# Nanobody design review: RDF protein

The target is RDF protein: MRPLVYIRLTTLDGLELWLEHRELKSICRIAGGETEVGGWLVSESPEEIVKKVNEAWEMTEGGAL

The starting nanobody, numbered sequentially along its chain: QVQLQESGGGLVQAGDSLRLSCAASGRTSSINVMGWFRQAPGKEREFVAGIYLIGGITHYADFVKGRFTISRDNVKNTVYLQMNSLKPEDTAVYYCAAEESLGGPGDPEDYDYWGQGTQVTVSS

The two are predicted to dock like this:
Amino acid sequence: MRPLVYIRLTTLDGLELWLEHRELKSICRIAGGETEVGGWLVSESPEEIVKKVNEAWEMTEGGAL
Amino acid sequence: QVQLQESGGGLVQAGDSLRLSCAASGRTSSINVMGWFRQAPGKEREFVAGIYLIGGITHYADFVKGRFTISRDNVKNTVYLQMNSLKPEDTAVYYCAAEESLGGPGDPEDYDYWGQGTQVTVSS
């Protein structure tokens, strides 16, 4: 079974959002400086999201390394 | 849809360098990870190098040992694999691949798009 990676993000309302790595697509910076990822508006920057995902993969034994 | 076109392969001698290119076309704004894989005859396809397009974080297979470098030209939607100190065991078809999600760069099952491959042959 291939490992699944989840990262924790924060919605613009301040709520906790957990997304699995396959949901992390369509990442773009929108007009207010917010980030859209997987259809969600979050407070993390695109760079922070990628950093969180990369760190999560590095912590798994089954990571793509 | 996204199309990937590799170029730059060829026949070289051990110790030589080659630079592979992969041009992406189509809906390239949807791509978040790009990578290089290789497949030698009778072997399974194996990860070589990958890059997260946002931020530029790179990953390499252990056998690379600093000999290969992946890089990206953001303007041209092109990634490169600079291969130095080539060995006969590097002989393979090299494939460019791209992924819409942020999967780990080393797993071929996470990649959505694949090029046709370019042959690299290293003679002793």
């Amino acid at each position: 079974m291939r490992p699944l990676v989840y990262i924790r993000l924060t919605t613009l309302d301040g709520l906790e959002l957990w997304l699995e790595h396959r949901e992390l697509k369509s990442i773009c910076r929108i007009a207010g400086g917010e980030t859209e990822v997987g259809g969600w508006l979050v407070s993390e920057s695109p760079e922070e999201i990628v950093k969180k995902v990369n760190e999560a993969w590095e912590m798994t034994e089954g990571g793509a390394l | 849809q996204v199309q990937l076109q590799e170029s730059g392969g060829g026949l070289v001698q051990a110790g030589d360098s080659l630079r592979l290119s992969c041009a992406a076309s189509g809906r390239t704004s949807s791509i978040n990870v790009m990578g290089w894989f290789r497949q030698a005859p009778g072997k399974e396809r194996e990860f070589v190098a990958g890059i997260y397009l946002i931020g530029g974080i790179t990953h390499y297979a252990d056998f690379v040992k600093g000999r290969f470098t992946i890089s990206r030209d953001n303007v041209k939607n092109t990634v490169y694999l600079q291969m130095n100190s080539l060995k006969p065991e590097d002989t393979a078809v090299y494939y460019c691949a791209a992924e819409e999600s942020l999967g780990g760069p080393g797993d071929p099952e996470d990649y959505d798009y694949w090029g046709q491959g370019t042959q690299v042959t290293v003679s002793s």

All structures and binding effects described here are computed predictions, not experimental measurements.

## 1. H59Y and L102W

Binder H59 in CDR2 hydrogen-bonds to target N54 and touches L65, while binder L102 in CDR3 sits among target L24, I27, V50 and V53. Mutating both is predicted to be very harmful. No reliable binding pose emerges. The larger rings may crowd the interface, but their effects cannot be separated.

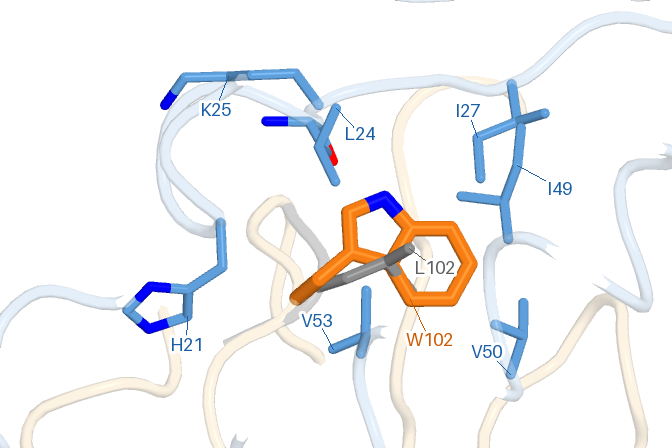
L102W near target L24, I27, V50 and V53, with the old side chain gray, the new one orange and target residues blue. These views use one predicted model apiece and draw its polar contacts as dashes; the discussion ignores those that don't recur across predictions.

## 2. H59A

This mutation removes only the imidazole that meets target N54 and L65. It is predicted to be harmful. The nanobody again cannot be placed with confidence, suggesting that histidine helps position CDR2.

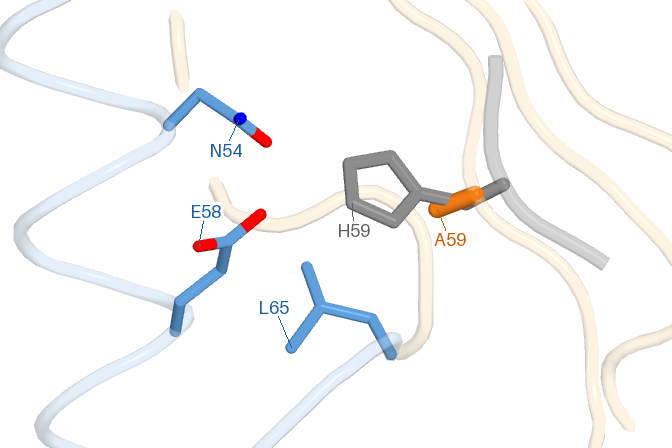
H59A beside target N54, E58 and L65.

## 3. D110E

Binder D110 in CDR3 forms a salt bridge with target R2. Lengthening it to glutamate is predicted to be helpful, and this design becomes the parent. E110 hydrogen-bonds to target H21, probably because the extra methylene gives the carboxylate more reach.

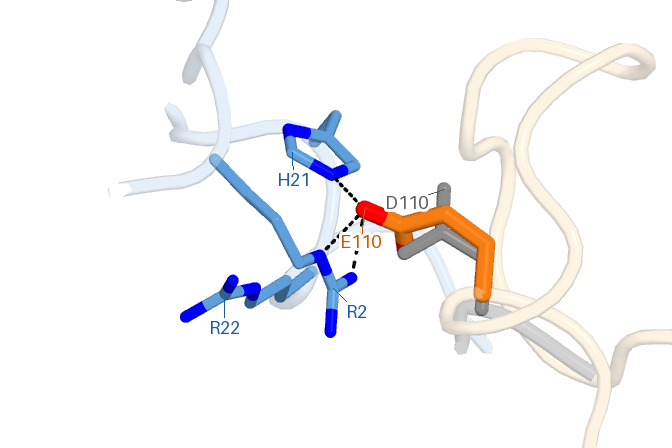
D110E with target R2, H21 and R22.

## 4. S101T and D107N

In the parent's CDR3, S101 lies against target R22 and K25, and D107 pairs with target R2. The two mutations are predicted to be harmless, but bring no gain and are not kept. T101 retains both contacts, while N107 only grazes target P3 and W57. The salt bridge from position 107 therefore seems dispensable.

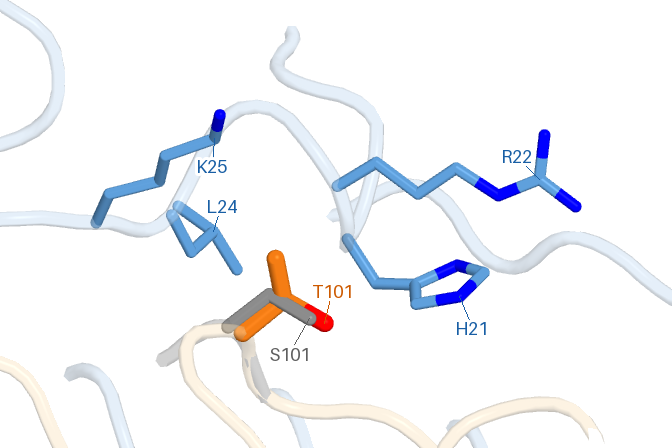
S101T near target R22 and K25.

## 5. G104P and D107M

Binder G104 in CDR3 brushes target W57 and L65, and binder D107 still pairs with target R2. Together the mutations are predicted to be helpful, and both carry forward. P104 rests against target W57 and A64, and M107 against target P3. The added nonpolar contact may outweigh the lost charge pair, though neither mutation can be credited alone.

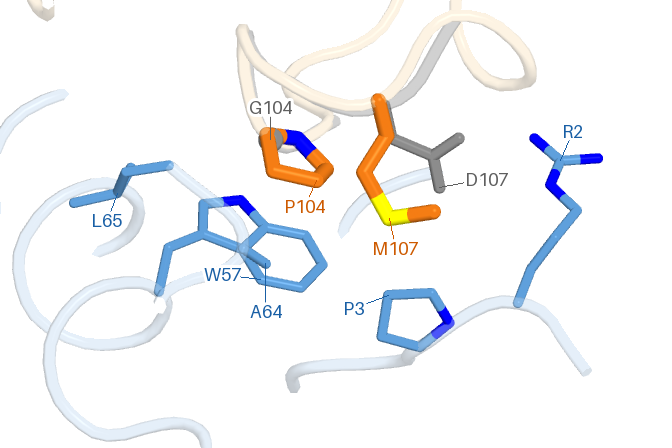
G104P and D107M with target R2, P3, W57 and A64.

## 6. Y52F and P104N

Binder Y52 in CDR2 contacts target V50 and N54, while P104 meets target W57 and A64. Changing both is predicted to be helpful, giving a new parent. F52 keeps the same partners. N104 stays against target W57 and hydrogen-bonds to E61, while binder P105 leaves target L65. The gain could reflect the new bond, a less polar ring beside target V50, or both.

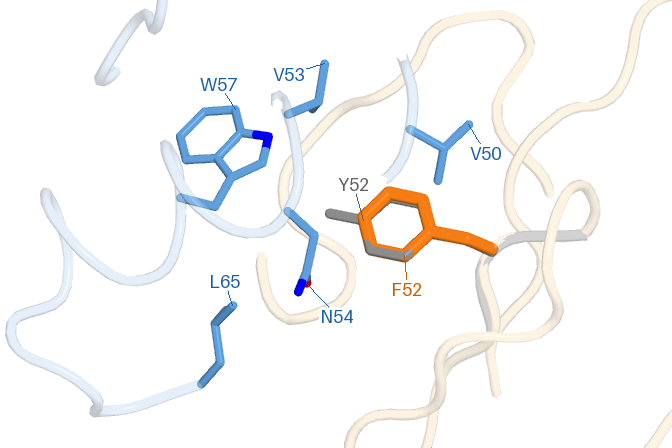
Y52F beside target V50, V53 and N54.

## 7. N32G and H59Y

Binder N32 in CDR1 skims target residues L24 to I27, and H59 hydrogen-bonds to target N54. This pair is predicted to be very harmful. G32 has no lasting contact, yet Y59 keeps the bond and also presses against N54. The contacts do not explain so large a decline.

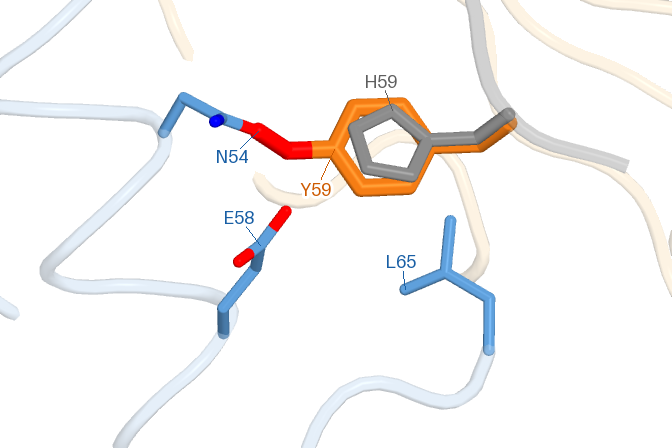
H59Y near target N54, E58 and L65.

## 8. F52L

The ring of binder F52 covers target V50 and N54. Leucine here is predicted to be harmful. L52 reaches the same residues, and binder P105 regains target L65. A branched side chain probably fits this helical surface less well than a flat ring.

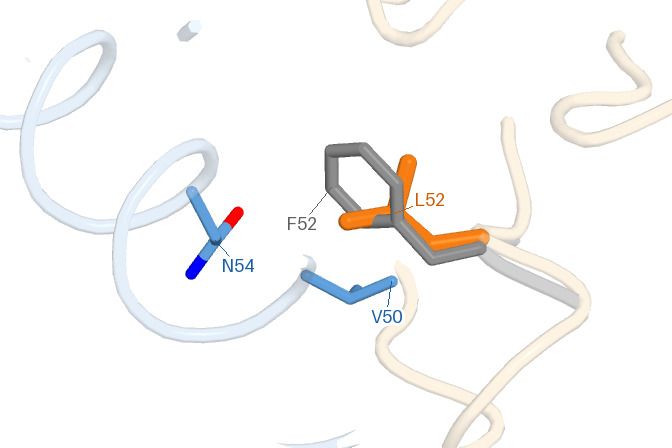
F52L against target V50 and N54.

## 9. I54L

Binder I54 in CDR2 nestles among target I27, P46, E47 and V50. Swapping it for its isomer is predicted to be harmful. L54 keeps I27 and V50 but loses P46 and E47, suggesting that the position of the branch matters.

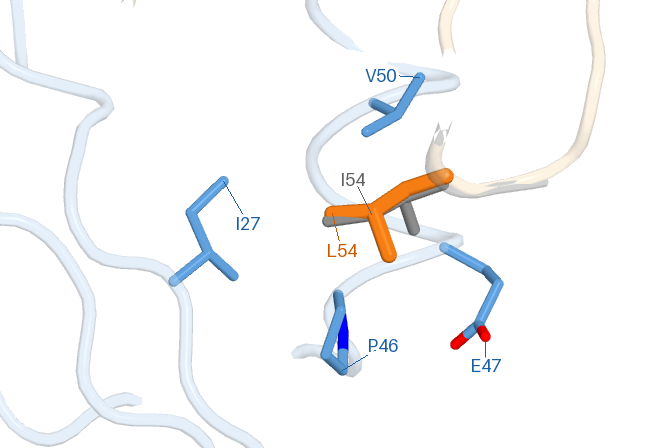
I54L among target I27, P46, E47 and V50.

## 10. S101M

Binder S101 touches target R22 and K25. Methionine in its place is predicted to be harmful. M101 retains only R22, and neighbouring L102 loses target I27. The longer side chain may push the loop out of position.

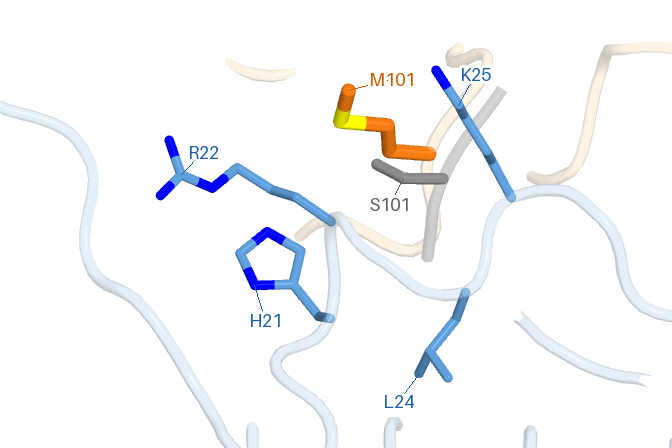
S101M with target H21, R22, L24 and K25.

## 11. F52L and L102Y

Binder F52 meets target V50 and N54, and L102 occupies the target patch of L24, I27, V50 and V53. The combination is predicted to be very harmful. Both positions keep their partners, and binder N32 gains a hydrogen bond to the target K25 backbone, but E110 loses target H21. The decline exceeds that of F52L alone, so tyrosine probably adds a cost, perhaps through its bulk.

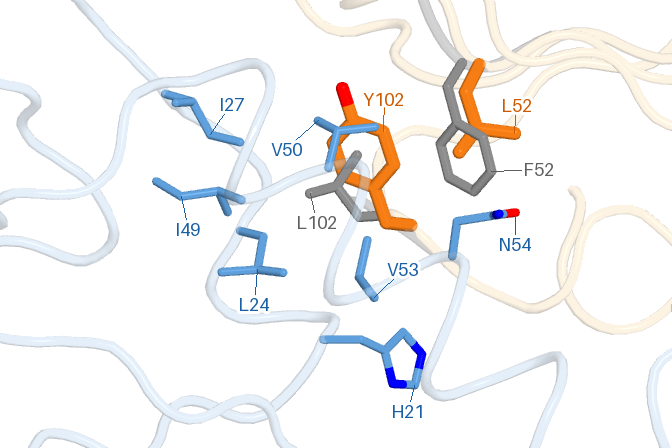
L102Y and F52L near target L24, I27, V50, V53 and N54.

## 12. I54V and L102H

Binder I54 and L102 both touch target I27 and V50. Replacing them is predicted to be very harmful. No dependable pose remains. Shortening one side chain while putting a polar ring into a hydrophobic patch plausibly undermines this shared core.

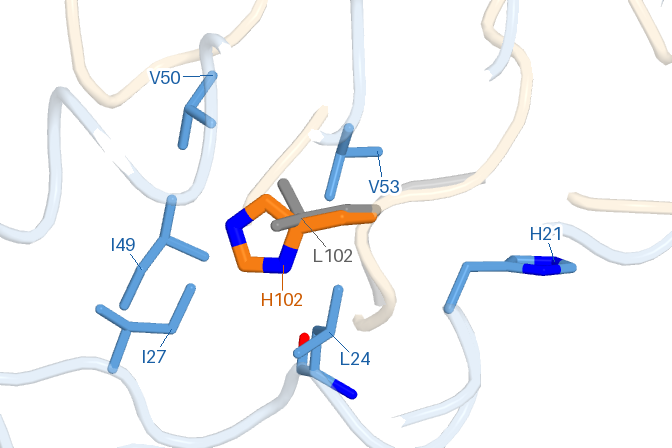
L102H laid onto the parent's pose, near target L24, I27, V50 and V53.

## 13. F52V

Valine replaces the binder ring that lies on target V50 and N54. The mutation is predicted to be very harmful. V52 touches target V50 and L65, but binder positions 52, 57 and 59 all lose target N54. New contacts from binder N32 and P105 do not compensate, suggesting that a larger residue here supports the neighbouring CDR2 contacts.

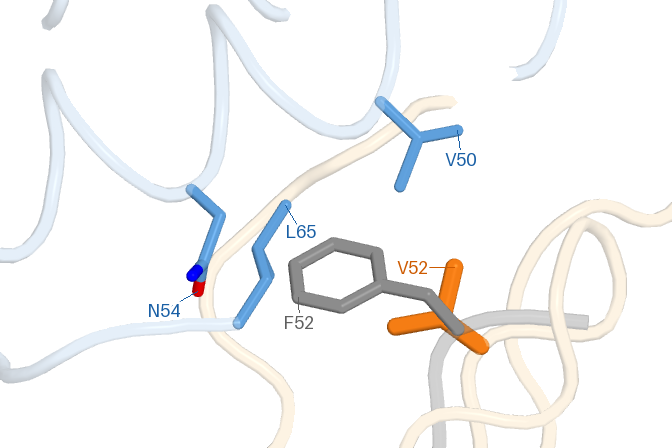
F52V with target V50, N54 and L65.

## 14. S101Y and N104R

Binder S101 contacts target R22 and K25, while N104 touches target W57 and bonds to E61. Enlarging both is predicted to be very harmful. Y101 keeps its partners, and R104 meets target W57 and L65 without the E61 bond. Binder L102 also loses target I27, and E110 loses target H21, so the added bulk may displace CDR3.

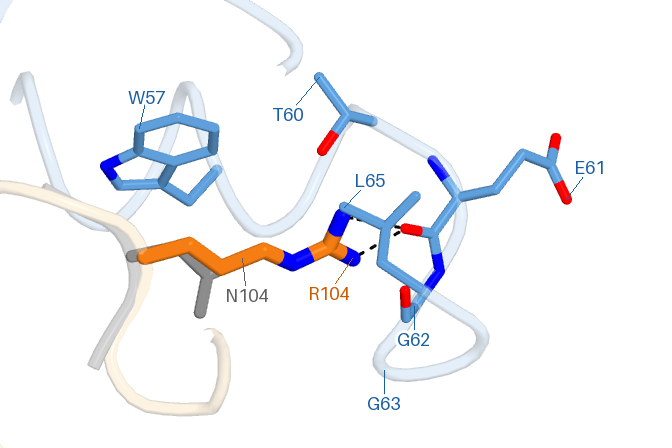
N104R beside target W57, E61 and L65.

## 15. I54V and L102G

These mutations trim binder I54 and L102, which share target I27 and V50. They are predicted to be very harmful. The model finds no convincing pose. Glycine removes the leucine's hydrophobic surface and may loosen the loop, although valine could contribute too.

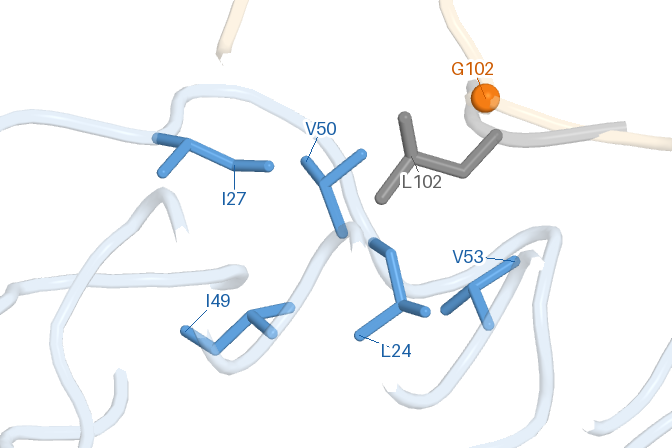
L102G laid onto the parent's pose, with target L24, I27, V50 and V53.

## 16. F52Y and G103Q

Binder F52 rests on target V50 and N54, and G103 in CDR3 lightly contacts target H21 and W57. The pair is predicted to be very harmful. Both keep their partners and binder L102 gains a backbone bond to target L24, but S101 loses target K25 and E110 loses target H21. The loop may need glycine's flexibility, though the restored hydroxyl at 52 could also matter.

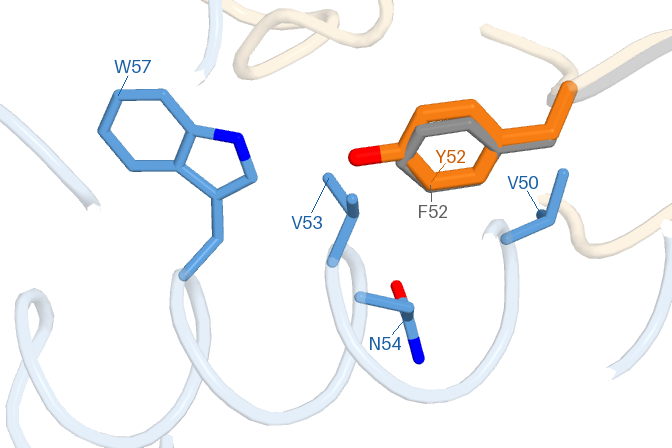
F52Y near target V50, V53, N54 and W57.

## 17. N32V

Binder N32 makes only glancing contact with target residues L24 to I27. Valine is predicted to be harmless, with no advantage, so the parent stays. V32 finds no stable partner, while binder L102 gains a backbone bond to target L24 and S101 loses target K25. Position 32 appears peripheral.

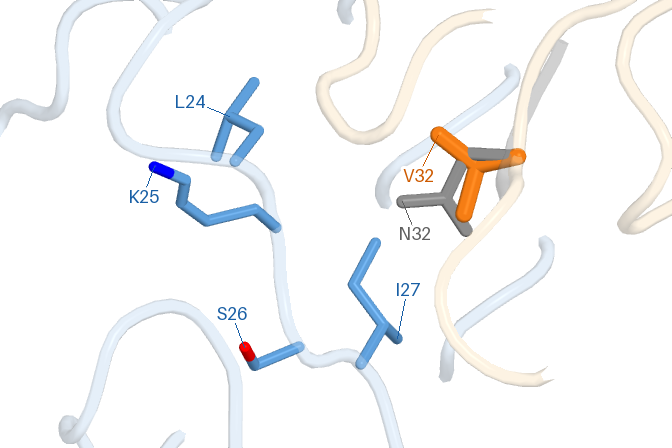
N32V beside target L24, K25, S26 and I27.

## 18. I54M and N104L

Binder I54 touches target I27, P46, E47 and V50, and N104 engages target W57 and E61. Mutating both is predicted to be very harmful. M54 keeps only I27 and P46. L104 touches target W57, E61 and L65, but its side chain cannot hydrogen-bond. A poorer fit at 54 and the missing bond are both plausible causes.

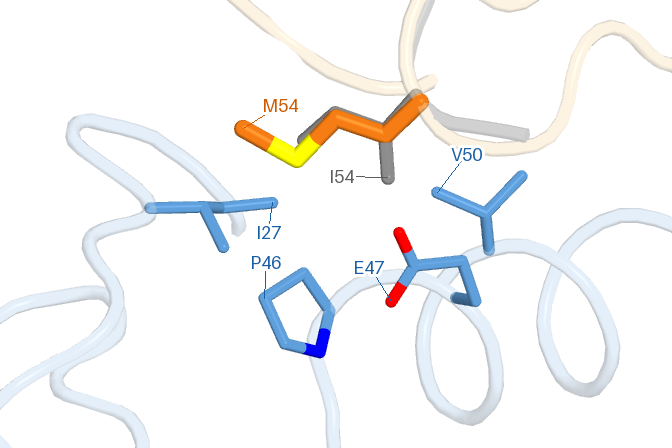
I54M among target I27, P46, E47 and V50.

## The resulting nanobody

The best overall is design 6: QVQLQESGGGLVQAGDSLRLSCAASGRTSSINVMGWFRQAPGKEREFVAGIFLIGGITHYADFVKGRFTISRDNVKNTVYLQMNSLKPEDTAVYYCAAEESLGNPGMPEEYDYWGQGTQVTVSS

It carries Y52F, G104N, D107M and D110E relative to the start. It is predicted to be far better than that sequence, with moderate confidence in the modelled interface.

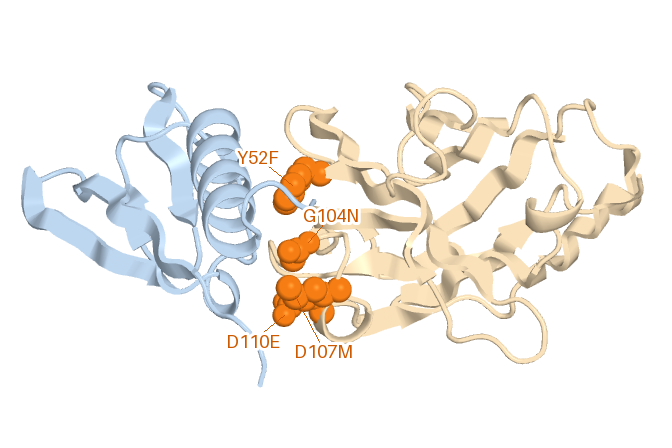
The final complex, with the target pale blue, the binder pale orange and side chains that differ from the start as orange spheres.

## What this target wants

The predictions favor a closely fitted hydrophobic core around target I27 and V50, built from phenylalanine at binder position 52, isoleucine at 54 and leucine at 102. Beside it, binder I57 and H59 engage target N54, and the L102 backbone bonds to target W57.

Around this core, the favored design has a small serine at 101, glycine at 103, an asparagine at 104 that bonds to target E61, and a nonpolar methionine at 107 against target P3. The evidence for 103, 104 and 107 comes only from paired mutations. Acidic residues complement the target's basic ones: binder E100 pairs with target K25, and E110 reaches both target R2 and H21.

The predictions argue against shrinking 52, reshaping 54, replacing H59 or adding much bulk at 101. Every design that replaces L102 also fares far worse, though each carries a second mutation.